# Side-chain preferences of an antibody Fv against a Streptomyces DUF5133 protein

A largely helical surface that mixes nonpolar side chains with threonines and charged groups poses a chemical problem: a binder must cover the hydrophobic parts while leaving the polar ones either hydrated or paired. The DUF5133 domain-containing protein from Streptomyces presents such a site to the antibody Fv variants compared here. All structures and binding effects are computed predictions, not measurements.

Target sequence: MITPQPQILRALLARYADARIMQFENDTAANRSVLDDIAYTLCVTTGTCGIEEALATADDFLAGQQRAARAPRLSAPDTTPVSPTLAA

Starting design: VH: QVQLVQSGAEVKKPGASVKVSCKAFGYTYGILLIHWVRQAPGQGLEWVGWIILELGYTNYAQKFQGRVTMTRDTSISTAYMELSRLRSDDTAVYYCARVNFKERAFDIWGQGTMVTVSS VL: DIQMTQSPSSVSASVGDRVTIACRASESIGKKLNWYQQRPGKAPQLLIYAASNLQSGVPSRFSGSGSGTDFTLTINSLQPEDFATYYCQQLNPQYATFGGGTKLEIK

Co-folded model of the target and the binder:
Amino acid sequence: MITPQPQILRALLARYADARIMQFENDTAANRSVLDDIAYTLCVTTGTCGIEEALATADDFLAGQQRAARAPRLSAPDTTPVSPTLAA
Amino acid sequence: QVQLVQSGAEVKKPGASVKVSCKAFGYTYGILLIHWVRQAPGQGLEWVGWIILELGYTNYAQKFQGRVTMTRDTSISTAYMELSRLRSDDTAVYYCARVNFKERAFDIWGQGTMVTVSS
Amino acid sequence: DIQMTQSPSSVSASVGDRVTIACRASESIGKKLNWYQQRPGKAPQLLIYAASNLQSGVPSRFSGSGSGTDFTLTINSLQPEDFATYYCQQLNPQYATFGGGTKLEIK
């Protein structure tokens, strides 16, 4: 589907992590609405149907970008990519 | 409640560009996902693309790839759609609409912007 | 891409009639089907979302049904304000596709 820019995905994942923490610490309708909106946006940008799939797809994409950015012009890229972690 | 107010009608010559604005009022929280849809006179609705205002991330219908650019100004809650290399069959009313994330539908539409392309 | 085929393209009907409009998706879309009403000179308005849920303020004479590929919009006891054009729409996270529209005209 769409190939999102890594910076956009990292920003969304960071915002999602922050929204999760806010909702967990202060369970309000406003915090839930922000979390739900970010979750749907992740689905849109990853072409997925649910937040779990969206997070996995985003992580796989970013892991692939990390590996491609570090790999020299060889046939055997680095097999230990650093996956992005949620800020929190 | 949320309203979408679009810029006024435009008359353009073939080969020119047009930029239509869509300003959101009453929106306070969350992420604003705006779709653009056009309708030629007497014709049906045609999807053009979408933009996420907060992030500027976009997706365009294949038909418009290379001619459409969607941008935004988050400080004034405004989305823009620019269509270049206009031709007579681009004459249409251009609508913006927001996605309601619970309904997953376009629950609020702008009033439409008539773009006329004539020689 | 998912195509939406809407039929009929127009219907002539009288006040009080029951009208059914069909919409077919080229592949299964589950219940991700919306209906819009457009009166002449106006922007479309959301009528039904998720195949069968009425938007707030929509009269109960409207109903939607279907799942997968085949969907219907039904208007029971047609009223004068119902003469408009109706569009079905699939909406997934990536794009929207509209049916060709059904113009409902007064007989």

Numbering is sequential along each chain. Each round edits the running best, initially the starting design, and is judged against it.

## Loops around target Tyr40 and Val44

In round 1, heavy-chain p.Leu33Lys is predicted to weaken binding. Leucine lies against target Tyr40, whereas the lysine variant cannot be placed reliably. A charged amine is probably a poor substitute for hydrocarbon beside this ring.

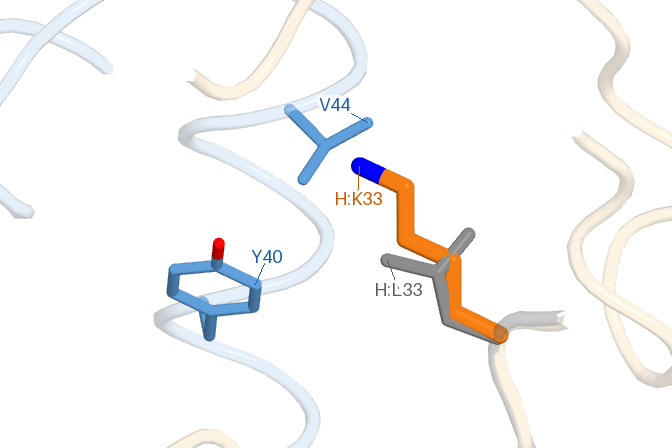
Heavy-chain p.Leu33Lys overlaid on the earlier pose, with the old side chain gray, the new one orange, and target Tyr40 and Val44 blue. Each close-up shows one of several predicted models, with close polar atoms joined by dashes; only those that persist from model to model count as bonds in the text.

Round 2 tests light-chain p.Gln94Tyr, and predicted affinity is lower. Glutamine touches target Ile2 and Gly47 and hydrogen-bonds to the Val44 backbone. The variant's binding mode is uncertain, but a rigid ring may fit badly so near the target's main chain.

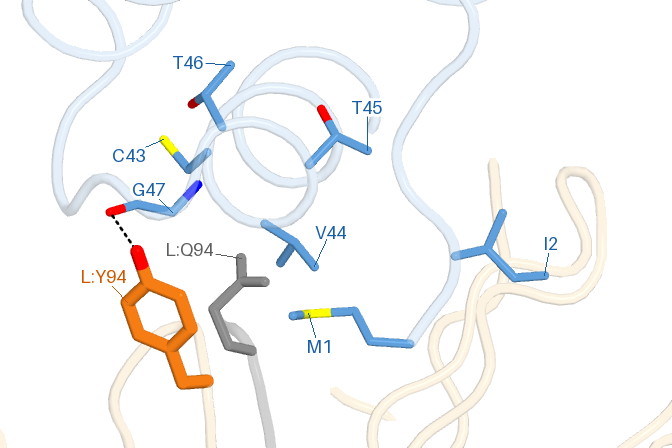
Light-chain p.Gln94Tyr beside target Ile2, Val44 and Gly47.

Heavy-chain p.Arg104Lys, in round 3, is predicted to be tolerated. Both long, cationic side chains rest on target Tyr40, suggesting that this contact does not need a guanidinium group. Edits that merely tie are not carried forward.

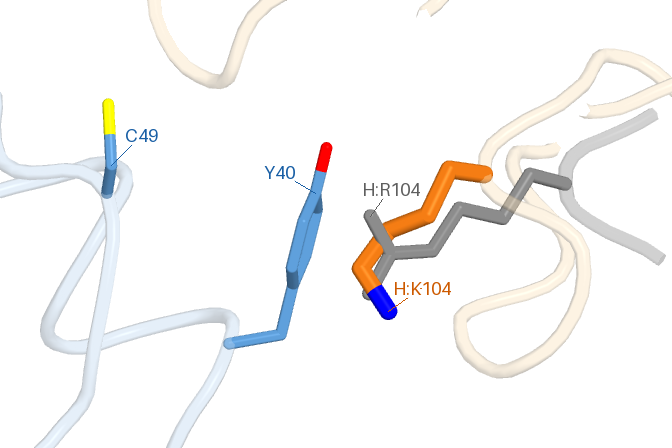
Heavy-chain p.Arg104Lys with target Tyr40 and Cys49.

Round 4 combines heavy-chain p.Tyr57Trp + light-chain p.Pro93Trp and is predicted to be damaging. The tyrosine covers target Ile2, Pro4, Ile8 and Thr45 and hydrogen-bonds to the Thr3 backbone, while the proline meets Cys43 and Val44. No dependable complex emerges. Crowding is plausible, although this round cannot assign it to either edit.

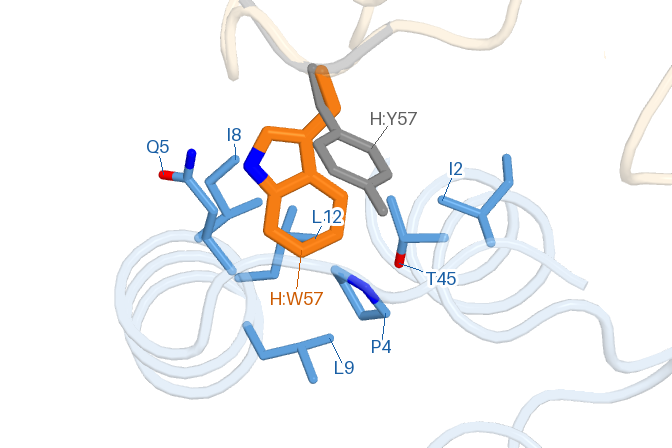
Heavy-chain p.Tyr57Trp overlaid on the earlier pose near target Ile2, Pro4, Ile8 and Thr45.

Predicted affinity is lower with heavy-chain p.Phe101Leu in round 5. Phenylalanine contacts target Asp37 and Tyr40. Branched leucine may match that surface less well, though its own contacts remain unresolved.

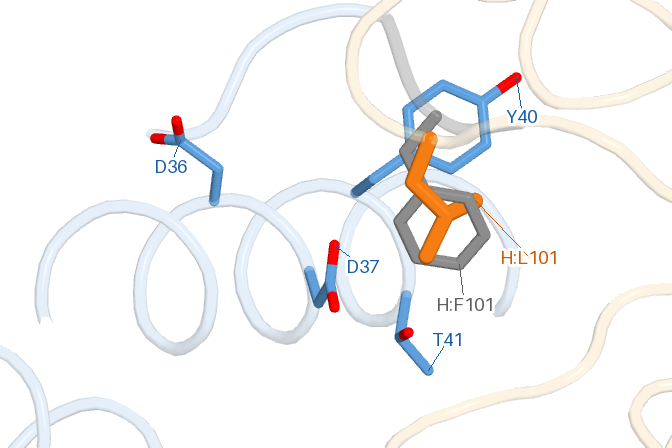
Heavy-chain p.Phe101Leu facing target Asp37 and Tyr40.

## CDR-H2 and the CDR3 loops

Round 6, heavy-chain p.Ile52Phe, leaves predicted affinity about level. The ring retains isoleucine's contact with target Thr41 and also reaches Val44. There appears to be room for it, but the extra contact brings no evident benefit.

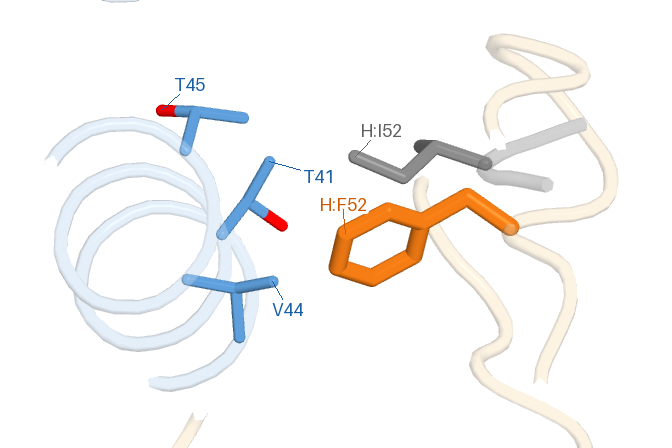
Heavy-chain p.Ile52Phe near target Thr41 and Val44.

In round 7, heavy-chain p.Trp50Tyr + light-chain p.Gln94Val is predicted to be tolerated. Both positions lose target Ile2, with tyrosine retaining Val44 and valine retaining Gly47. The hydrogen bond to the Val44 backbone disappears, and heavy-chain Tyr57 leaves target Ile8. A new bond from heavy-chain Arg104 to the target Cys49 backbone may compensate.

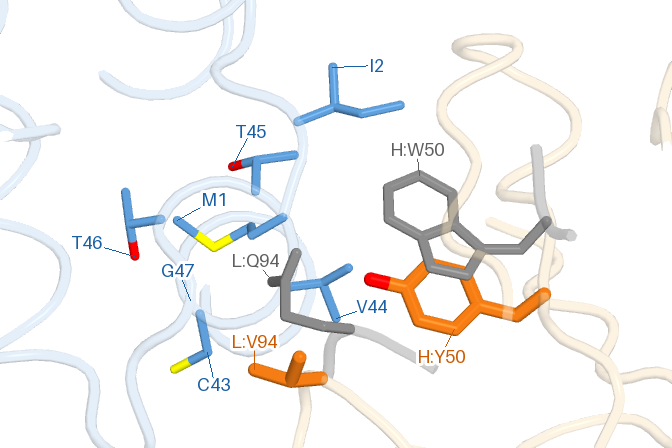
Heavy-chain p.Trp50Tyr + light-chain p.Gln94Val around target Ile2, Val44 and Gly47.

Heavy-chain p.Asn59Gln makes little difference to predicted binding in round 8. Asparagine sits against target Ile2, which the longer glutamine only grazes, so this contact probably contributes little.

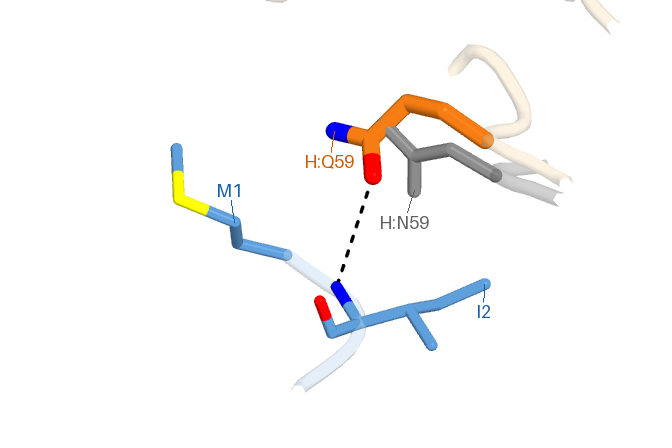
Heavy-chain p.Asn59Gln beside target Met1 and Ile2.

Round 9 introduces heavy-chain p.Arg104Ile, which is predicted to be tolerated. Isoleucine meets target Tyr40, as arginine and lysine do. Their shared hydrocarbon surface seems to matter more than charge.

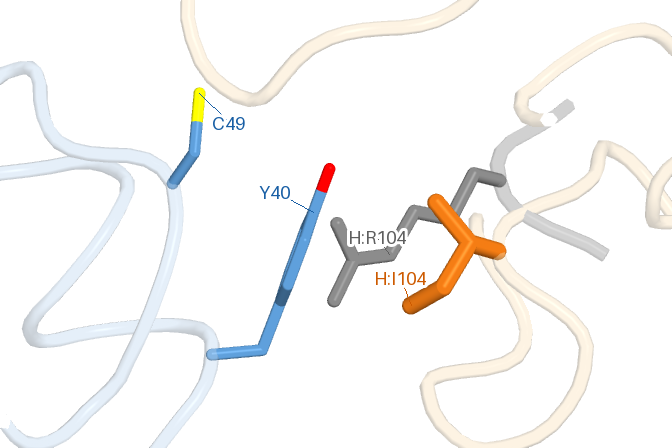
Heavy-chain p.Arg104Ile with target Tyr40 and Cys49.

Heavy-chain p.Tyr57Trp, alone in round 10, is predicted to weaken binding. Tyrosine's fit against the target's N-terminal segment and Thr45 gives way to an uncertain placement, perhaps because indole is larger and lacks the hydroxyl. This edit could account for round 4, leaving the light-chain tryptophan's effect unknown.

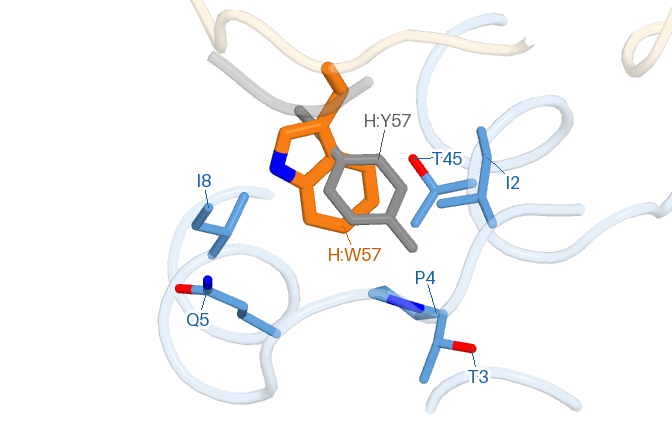
Heavy-chain p.Tyr57Trp among target Ile2, Thr3, Pro4, Ile8 and Thr45.

## Heavy-chain loops and the light-chain rim

With heavy-chain p.Ile31Tyr in round 11, predicted affinity is higher, and the variant becomes the running best. Isoleucine in this CDR-H1 position touches target Arg15, Ile38 and Thr41, whereas tyrosine touches Leu12 and Thr41. Heavy-chain Ile52 also gains target Val44. The ring's longer reach may help, although this exchange of contacts does not fully explain the gain.

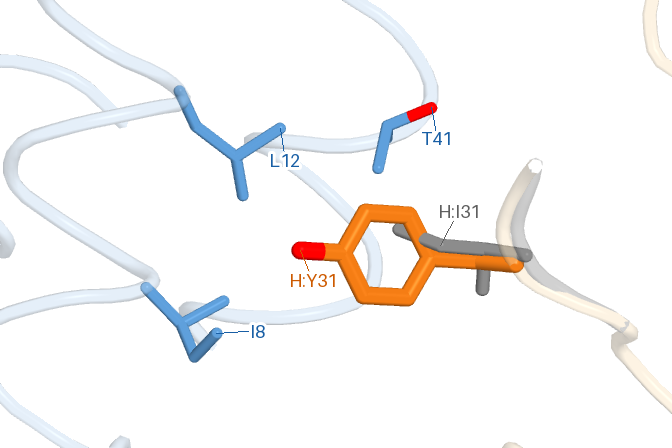
Heavy-chain p.Ile31Tyr near target Leu12 and Thr41, with the old binder overlaid on the new pose.

Round 12, heavy-chain p.Ile52Phe + p.Lys102Tyr, is predicted to be severely damaging. Beforehand, Ile52 contacts target Val44 and Lys102 has no stable partner; afterwards, the complex is poorly defined. Round 6 might point suspicion at the new tyrosine, but the background now differs, so neither edit is isolated.

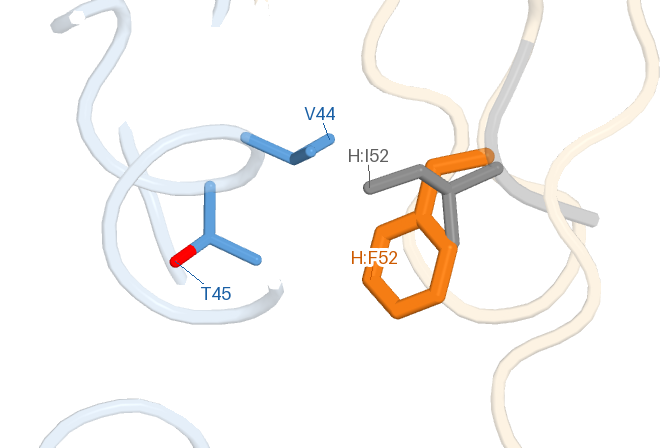
Heavy-chain p.Ile52Phe overlaid on the earlier pose beside target Val44 and Thr45.

In round 13, heavy-chain p.Tyr57Arg gives far lower predicted affinity. Tyrosine lies on target Ile2 and Thr45 in the running best, and the arginine variant finds no convincing arrangement. A flexible cation presumably suits this largely nonpolar patch poorly.

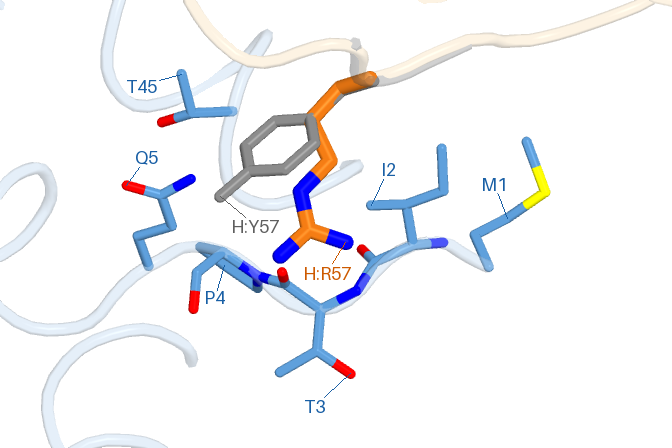
Heavy-chain p.Tyr57Arg overlaid on the earlier pose near target Ile2 and Thr45.

Light-chain p.Asn92Tyr is predicted to be tolerated in round 14. Asparagine skims target Tyr40 and Cys49, while tyrosine makes no lasting contact. As the binder shifts, heavy-chain Tyr29, Leu55 and Asn59 gain target Val34, Leu12 and Ile2, respectively. Heavy-chain Ile52 loses target Val44, and light-chain Pro93 loses Tyr40 and Cys43. These changes apparently cancel.

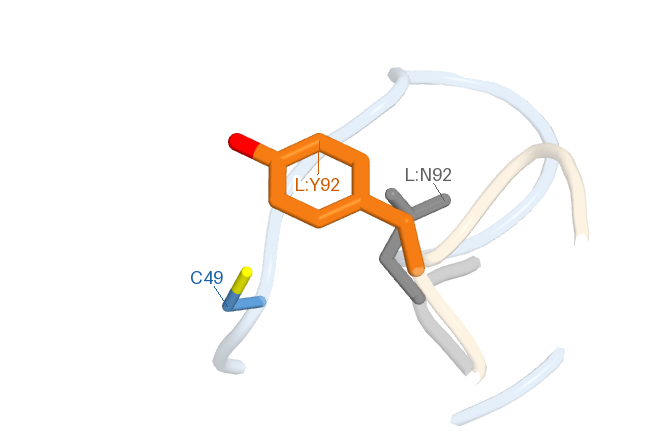
Light-chain p.Asn92Tyr near target Cys49, with the old binder overlaid on the new pose.

Round 15 pairs heavy-chain p.Tyr57Trp + p.Val99Lys and is predicted to weaken binding. In a shifted complex, tryptophan adds target Pro4 and Ile8 to tyrosine's contacts, lysine keeps valine's contact with target Tyr40, and heavy-chain His35 hydrogen-bonds to that residue. The losses of round 14 recur. These contacts do not readily explain the decline, and the lysine's share is unknown.

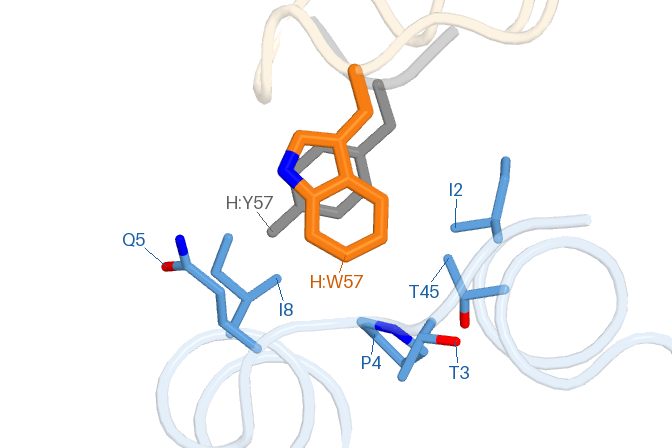
Heavy-chain p.Tyr57Trp near target Ile2, Pro4, Ile8 and Thr45, with the old binder overlaid on the new pose.

## Loops around target Asp36 and Asp37

In round 16, heavy-chain p.Lys102Ser + light-chain p.Asn92Met is predicted to be advantageous, and both edits join the running best. Serine brushes target Asp36 where lysine has no steady partner, and methionine, like asparagine, only skims Tyr40 and Cys49. The heavy-chain Tyr31 backbone gains a hydrogen bond to target Asp37, while some packing on Val44 and Tyr40 is lost. Closer seating against the aspartates may help, but neither edit can be credited alone.

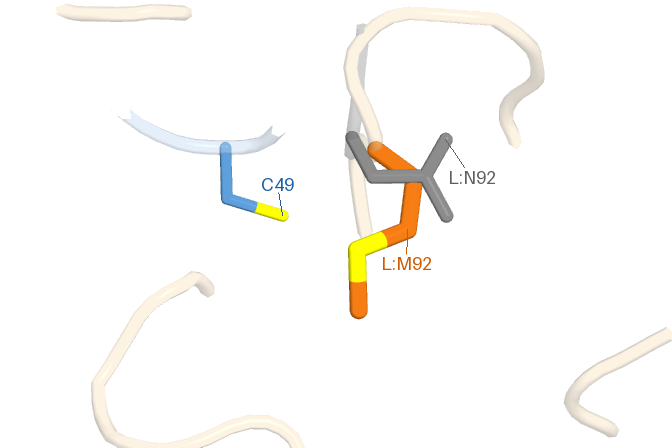
Light-chain p.Asn92Met near target Cys49, with the old binder overlaid on the new pose.

Heavy-chain p.Phe101Pro, in round 17, is predicted to strengthen binding greatly and is carried forward. Proline preserves the contacts with target Asp37 and Tyr40 and adds Asp36, against which heavy-chain Ser102 now settles. Light-chain Pro93 trades target Val44 for Gly47. Given leucine's result in round 5, smaller size alone is an unlikely explanation; proline's constrained backbone may hold CDR-H3 in a suitable shape.

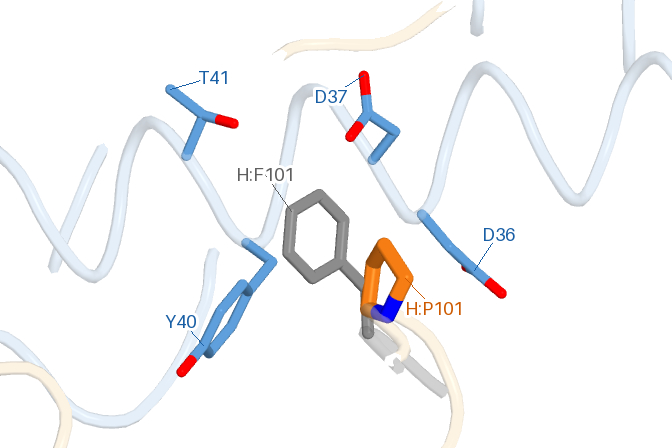
Heavy-chain p.Phe101Pro facing target Asp36, Asp37 and Tyr40.

Round 18 applies heavy-chain p.Tyr31Ile, and predicted affinity is lower. Here tyrosine contacts target Leu12, Arg15 and Thr41, hydrogen-bonding to Arg15 and, through its backbone, to Asp37. Isoleucine keeps only the packing against Arg15 and Thr41. A new salt bridge from heavy-chain Glu54 to target Arg15 apparently cannot compensate, so tyrosine stays.

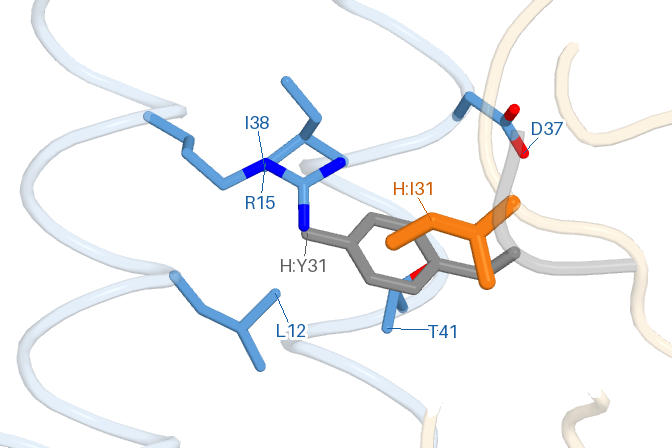
Heavy-chain p.Tyr31Ile among target Leu12, Arg15, Asp37 and Thr41.

## The interface as a whole

The best design overall is that of round 17, with far higher predicted affinity than the start and a confidently modeled interface. It carries heavy-chain p.Ile31Tyr + p.Phe101Pro + p.Lys102Ser and light-chain p.Asn92Met.

Final design: VH: QVQLVQSGAEVKKPGASVKVSCKAFGYTYGYLLIHWVRQAPGQGLEWVGWIILELGYTNYAQKFQGRVTMTRDTSISTAYMELSRLRSDDTAVYYCARVNPSERAFDIWGQGTMVTVSS VL: DIQMTQSPSSVSASVGDRVTIACRASESIGKKLNWYQQRPGKAPQLLIYAASNLQSGVPSRFSGSGSGTDFTLTINSLQPEDFATYYCQQLMPQYATFGGGTKLEIK

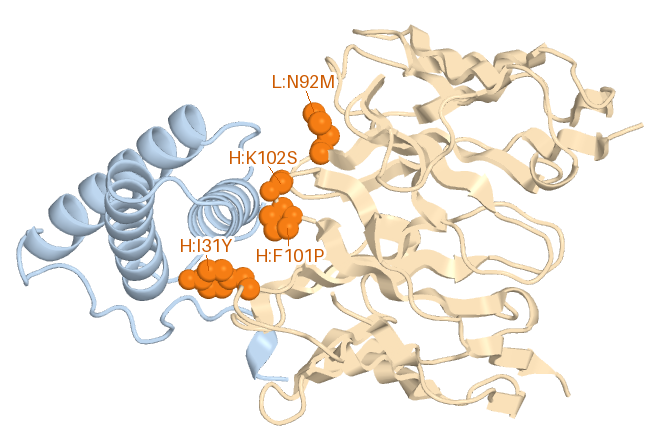
The final complex, with the target pale blue, the binder pale orange, and side chains that differ from the start as orange spheres.

The predictions favor tyrosine at heavy-chain position 31, combining packing with hydrogen bonding near target Arg15, and proline at heavy-chain 101 against Asp36, Asp37 and Tyr40. The adjacent heavy-chain Ser102 hydrogen-bonds to target Asp36 in the final model, although its benefit is seen only together with light-chain Met92.

They also favor keeping heavy-chain Leu33 on target Tyr40 and Val44, heavy-chain Tyr57 across the target's N-terminal patch, and light-chain Gln94 beside the Val44 backbone, though valine there is tolerated in a paired edit. Heavy-chain Trp50 and Val99 and light-chain Pro93 complete the packing. Heavy-chain positions 52, 59 and 104 accept the single edits tried.

For predicted affinity, the choices to avoid are lysine at heavy-chain 33, arginine or tryptophan at 57, leucine at 101, heavy-chain Phe52 combined with Tyr102, and tyrosine at light-chain 94.